Q: The target is a peptidase S9 prolyl oligopeptidase catalytic domain-containing protein from Microbacterium sp. 18062.

Target sequence: MHERLSQNIADGIVAAPLFLGQGIDDEVIPITMQRALDAKLCASGRTVETHEYPGRSHMGVIAQDSPLIDDLFAWADAVAAGAAPGNCGS

Starting nanobody, numbered sequentially: QVQLVESVGGLVQPGDSLRLSCAASGPTDSIISMAWFRQVPGKEREFVSHILNSGYTNYADSVEGRFTISRDSAKRTVYLQMNTLAPEDTAAYYCAALGRFPGGLRLADRYDSWGQGTLVTVSS

A: All structures and binding effects here are model predictions, and experiments might show otherwise.

Q: What comes of leucine in place of the binder's Tyr56 and proline in place of Leu107?

A: Tyr56, in CDR2, packs against the target's His51 and hydrogen-bonds to its Glu52 backbone, while Leu107, in CDR3, only grazes the target. Predicted binding is sharply reduced, with no reliable pose. Losing the aromatic ring may matter, but proline could also distort CDR3.

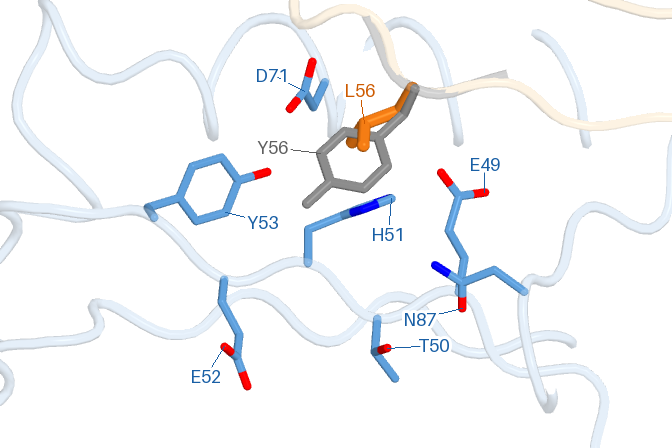
Leucine in place of Tyr56 near the target's His51 and Glu52, with the old side chain gray, the new orange and target residues blue. Throughout, dashed lines are the polar contacts of just the one model drawn; the discussion ignores those that don't recur across predictions.

Q: And arginine in place of Asn53, with lysine in place of Arg110?

A: Asn53, in CDR2, has no stable contact, and Arg110, in CDR3, brushes the target's Asp77. This variant is predicted to bind far better and becomes the incumbent. Arg53 forms a salt bridge with the target's Asp70, packs against Pro67, and hydrogen-bonds to Asp65 and Asp71. Lys110 makes no lasting contact, so a positive charge meeting this acidic patch is the likelier cause.

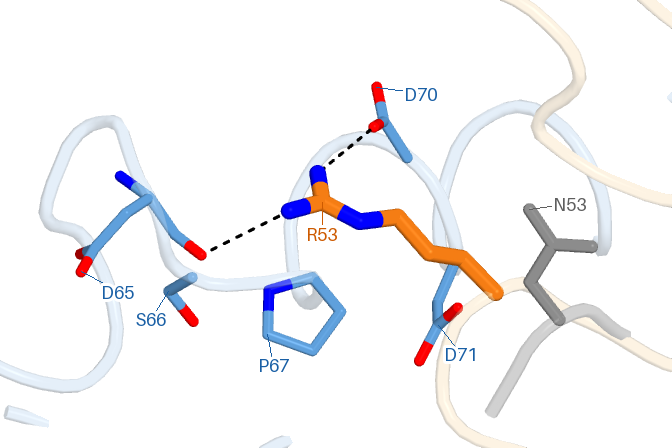
Arginine in place of Asn53, beside the target's Asp65, Pro67, Asp70 and Asp71.

Q: What about leucine in place of Gly99 and arginine in place of Lys110?

A: Neither original CDR3 residue touches the target steadily. The modelled interface deteriorates greatly. The replacements make no stable contacts either, yet Arg53 loses its Asp65 bond and its packing against the target's Pro67 and Asp70, suggesting an indirect effect.

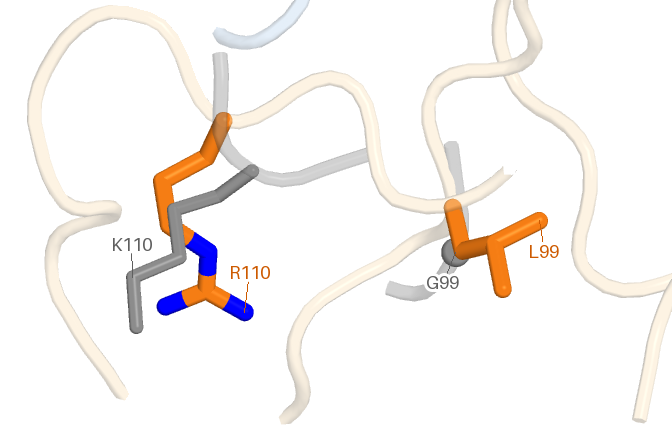
Leucine in place of Gly99 and arginine in place of Lys110.

Q: Suppose the binder has histidine in place of Tyr59, glycine in place of Leu107 and arginine in place of Lys110?

A: Tyr59, in CDR2, shares a backbone hydrogen bond with the target's Ala84, Leu107 skims Asp77, and Lys110 is free. Predicted binding is improved, and all three mutations carry forward. His59 keeps the backbone bond, Gly107 grazes the target, and Arg110 now forms a salt bridge with Asp77. That bridge may help, but the same arginine lacks it in the previous variant, so its surroundings seem to matter.

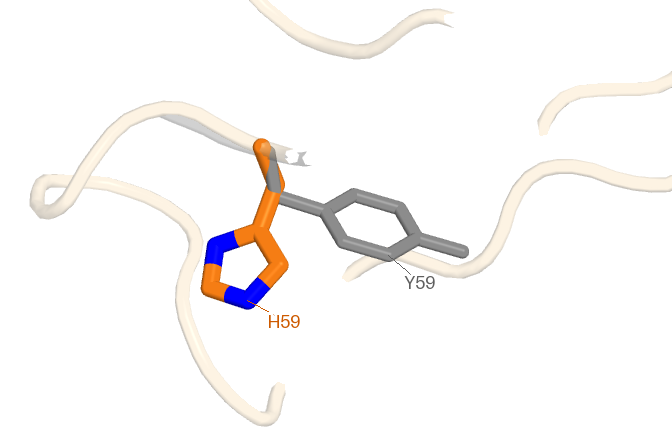
Histidine in place of the binder's Tyr59.

Q: How does CDR2 take asparagine in place of His50, serine in place of Leu52 and asparagine in place of Ser54?

A: On the target, His50 rests against Ala78, Leu52 against Asp71 and Ala74, and Ser54 against Pro67 while hydrogen-bonding to Asp71. The variant comes out behind in the prediction. All three replacements form hydrogen bonds, but the pose shifts and the binder's Phe37 leaves the target's Ala81. Polar groups probably compensate poorly for packing on this alanine-rich helix.

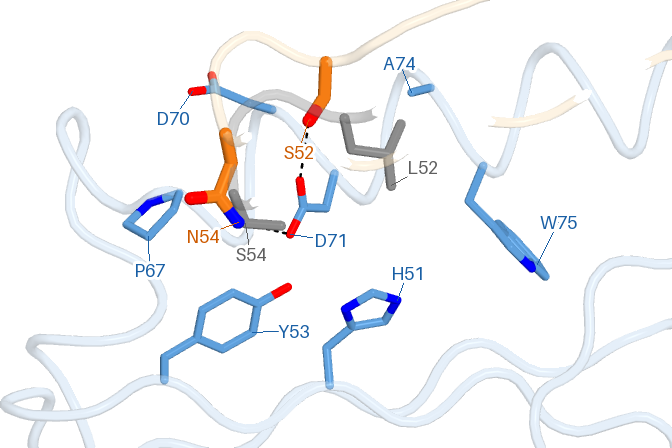
Serine in place of Leu52 and asparagine in place of Ser54, near the target's Pro67, Asp71 and Ala74.

Q: What follows from alanine in place of Ile32 and asparagine in place of Arg53?

A: Ile32, in CDR1, lies against the target's Asp70 and Ala74, and Arg53 engages the acidic patch. This is a much poorer predicted binder, without a dependable pose. Losing the salt bridge plausibly hurts, as may shrinking Ile32.

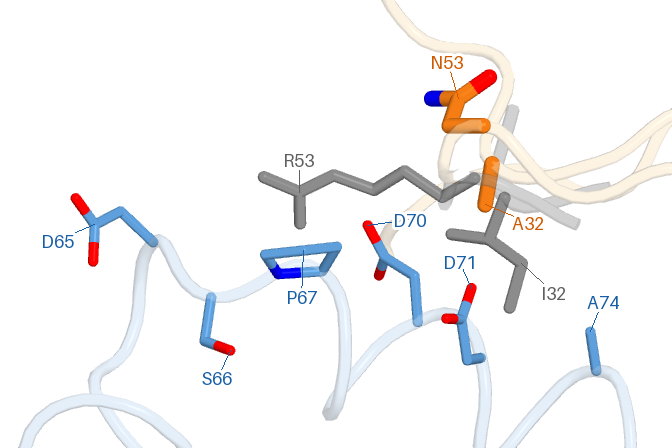
Alanine in place of Ile32 and asparagine in place of Arg53, near the target's Asp70, Asp71 and Ala74.

Q: And lysine in place of Pro102, with glutamine in place of Gly107?

A: Pro102 has no stable contact, and Gly107 just reaches the target's Ala80 and Ala81. Predicted binding is greatly reduced. The nanobody docks differently, with Lys102 brushing the target's Glu49 and His51. Proline and glycine may help shape CDR3, though the contacts leave this unexplained.

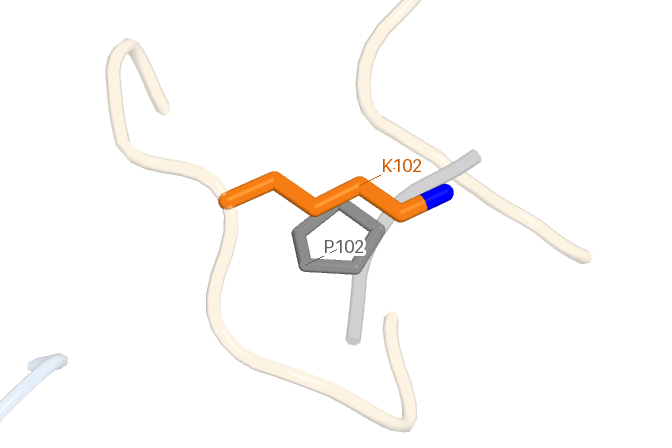
Lysine in place of the binder's Pro102.

Q: What about tyrosine in place of Arg53 and valine in place of Ser54?

A: The original pair binds the target's Asp70 and Asp71. The variant falls far behind in the prediction and finds no convincing pose. Tyrosine lacks the charge and valine the hydroxyl, which probably leaves both aspartates poorly partnered.

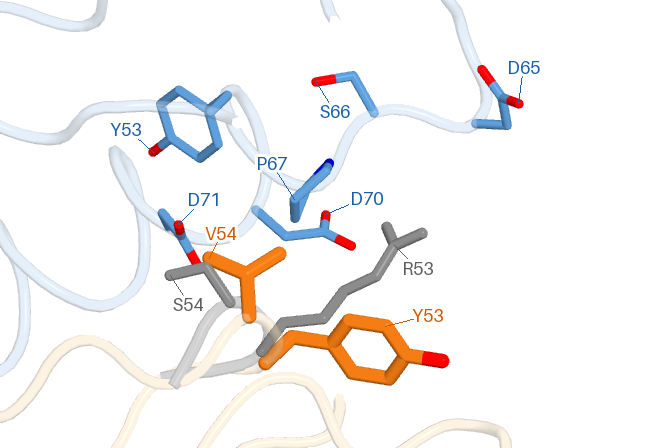
Tyrosine in place of Arg53 and valine in place of Ser54, near the target's Asp70 and Asp71.

Q: Now take threonine in place of Ser54, tyrosine in place of His59, alanine in place of Leu98 and glutamate in place of Gly107.

A: Ser54 bonds to the target's Asp71 and His59 to Ala84. Leu98, in CDR3, covers Ala74 and Asp77, and Gly107 makes only glancing contact. The variant is predicted to bind far worse, and its placement is uncertain. Lost leucine packing or added negative charge near an acidic helix could be responsible, but the four mutations cannot be separated.

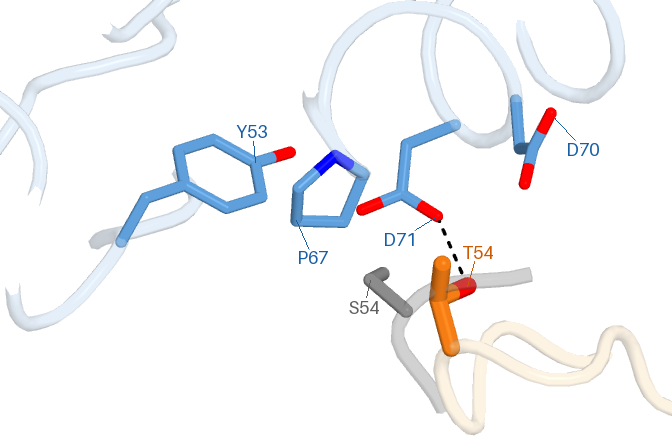
Threonine in place of Ser54, beside the target's Pro67 and Asp71.

Q: What of alanine in place of Leu98 with leucine in place of Gly99?

A: Leu98 sits against the target's Ala74 and Asp77, while Gly99 has no steady partner. The modelled interface deteriorates severely, leaving no trustworthy pose. Both variants with Ala98 fare badly, hinting that this spot needs a larger side chain.

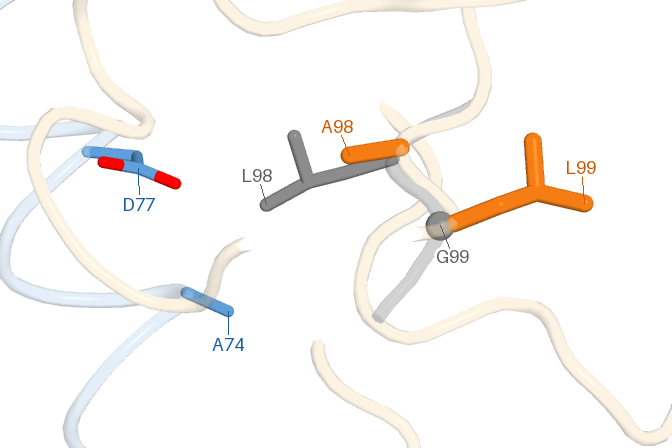
Alanine in place of Leu98 and leucine in place of Gly99, near the target's Ala74 and Asp77.

Q: How about methionine in place of Leu52, leucine in place of Gly99, proline in place of Gly103 and alanine in place of Asp112?

A: Leu52 packs against the target's Asp71 and Ala74, and the three CDR3 residues lack stable contacts. This is a better predicted binder and the new incumbent. Met52 keeps both contacts and adds the target's His51 and Trp75, so its longer, flexible side chain probably fills the space better. The other replacements stay off the target but could contribute indirectly. Leu99, present in two poorer variants, is tolerated here.

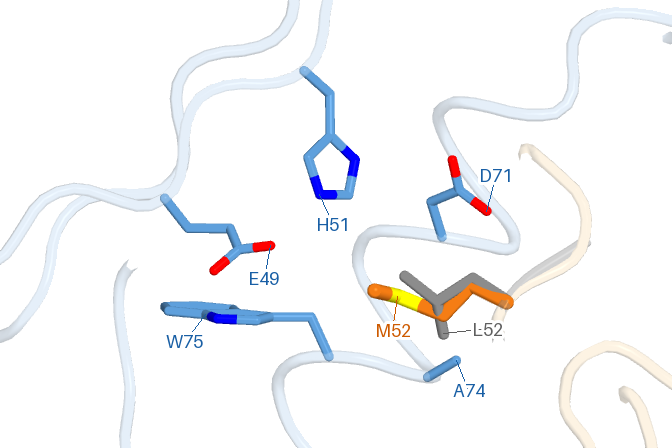
Methionine in place of Leu52, among the target's His51, Asp71, Ala74 and Trp75.

Q: And tyrosine in place of Arg53, with lysine in place of Tyr56?

A: Arg53 pairs with the target's Asp70, and Tyr56 meets His51 and Glu52. Predicted binding is heavily reduced, and no pose is credible. The likely cost is giving up a salt bridge and aromatic packing together.

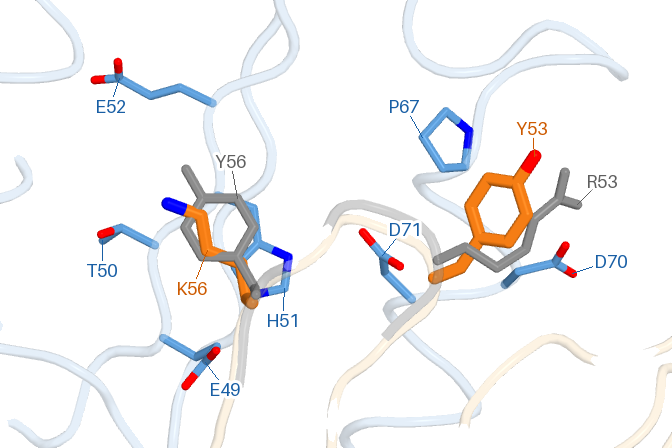
Tyrosine in place of Arg53 and lysine in place of Tyr56, near the target's His51, Glu52 and Asp70.

Q: What happens with methionine in place of Leu98, methionine in place of Arg100 and lysine in place of Arg110?

A: Leu98 packs on the target's helix, where Arg100 forms a salt bridge with Asp70 and Arg110 with Asp77. The variant is predicted to bind much worse, with no settled pose. Methionine cannot supply a charge, and Lys110 makes no stable contact in earlier designs, so both bridges may be lost.

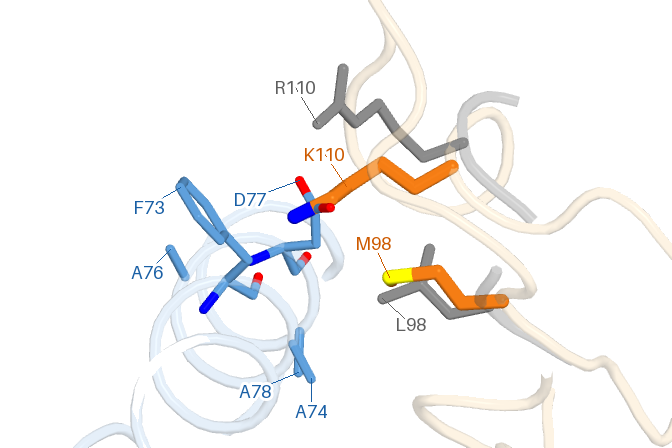
Methionine in place of Leu98 and lysine in place of Arg110, near the target's Ala74 and Asp77.

Q: What about proline in place of Ile32, methionine in place of His50 and arginine in place of Asn58?

A: Ile32 touches the target's Asp70 and Ala74, His50 touches Ala78, and Asn58, in CDR2, hydrogen-bonds to Glu49. This variant comes out far behind in the prediction. Arg58 gains a salt bridge with Glu49 and Met50 reaches Ala74, but Pro32 loses contact. The binder's Phe37 also leaves Ala81, and His59 leaves Ala84. These losses apparently outweigh the gains.

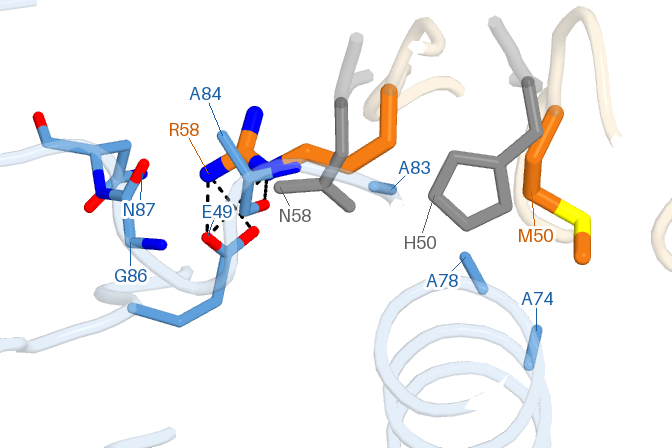
Methionine in place of His50 and arginine in place of Asn58, near the target's Glu49, Ala74 and Ala78.

Q: And isoleucine in place of Ser33, tyrosine in place of Arg110 and isoleucine in place of Tyr111?

A: Ser33, in CDR1, and Tyr111, in CDR3, skim the target's helix, while Arg110 pairs with Asp77. The result is a far poorer predicted binder. It adopts another pose, with Ile33 against the target's Ile69 and Phe73, and Tyr110 against Phe19, Ile62, Leu68 and Leu72. Trading charge for hydrophobic bulk may draw it to a less favorable site.

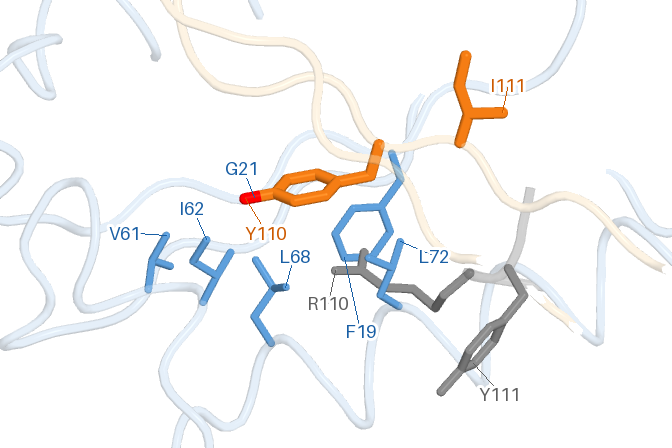
Tyrosine in place of Arg110 and isoleucine in place of Tyr111, with the target's Phe19, Ile62, Leu68 and Leu72.

Q: What comes of aspartate in place of Ser54 and glutamate in place of Tyr56?

A: Ser54 hydrogen-bonds to the target's Asp71, and Tyr56 lies against His51. The modelled interface deteriorates drastically, and no reliable pose emerges. The new negative charges are probably repelled by the target's Asp71, Glu49 and Glu52.

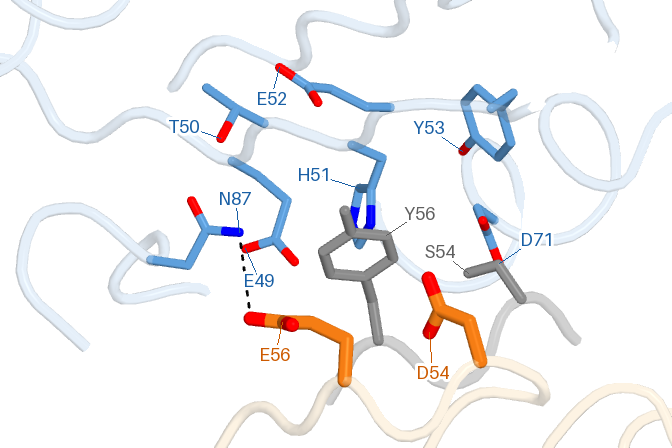
Aspartate in place of Ser54 and glutamate in place of Tyr56, near the target's Glu49, His51, Glu52 and Asp71.

Q: Which design is best overall?

A: The incumbent carrying Met52, Arg53, His59, Leu99, Pro103, Gly107 and Ala112 is predicted to bind far better than the start, with a confidently modelled interface.

Its sequence: QVQLVESVGGLVQPGDSLRLSCAASGPTDSIISMAWFRQVPGKEREFVSHIMRSGYTNHADSVEGRFTISRDSAKRTVYLQMNTLAPEDTAAYYCAALLRFPPGLRGADRYASWGQGTLVTVSS

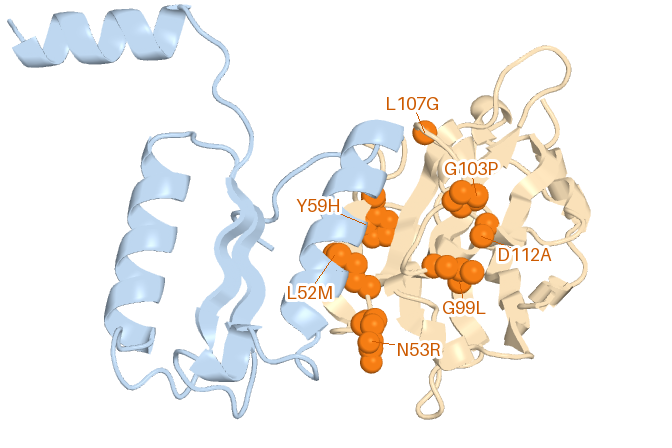
The final complex, with the target pale blue, the binder pale orange and side chains that differ from the start as orange spheres.

Q: What does this target want from a binder?

A: The predictions favor polar partners for its helix's aspartates: the binder's Arg53 and Arg100 for Asp70, Arg110 for Asp77, and the small Ser54 hydroxyl for Asp71. They favor packing over the alanines in and just beyond that helix, supplied by Ile32, His50, Leu98 and the framework's Phe37 and Phe47, with a long hydrophobic Met52 reaching the target's Trp75. Along the neighboring strand, the binder's aromatic Tyr56 meets His51 and Asn58 bonds to Glu49, while the His59 backbone holds the target's Ala84.

They disfavor removing those arginines or the Tyr56 ring, shrinking Ile32, Leu98 or the side chain at 52, and putting acids near the target's own. Every variant combines mutations, so these preferences for individual positions remain inferences.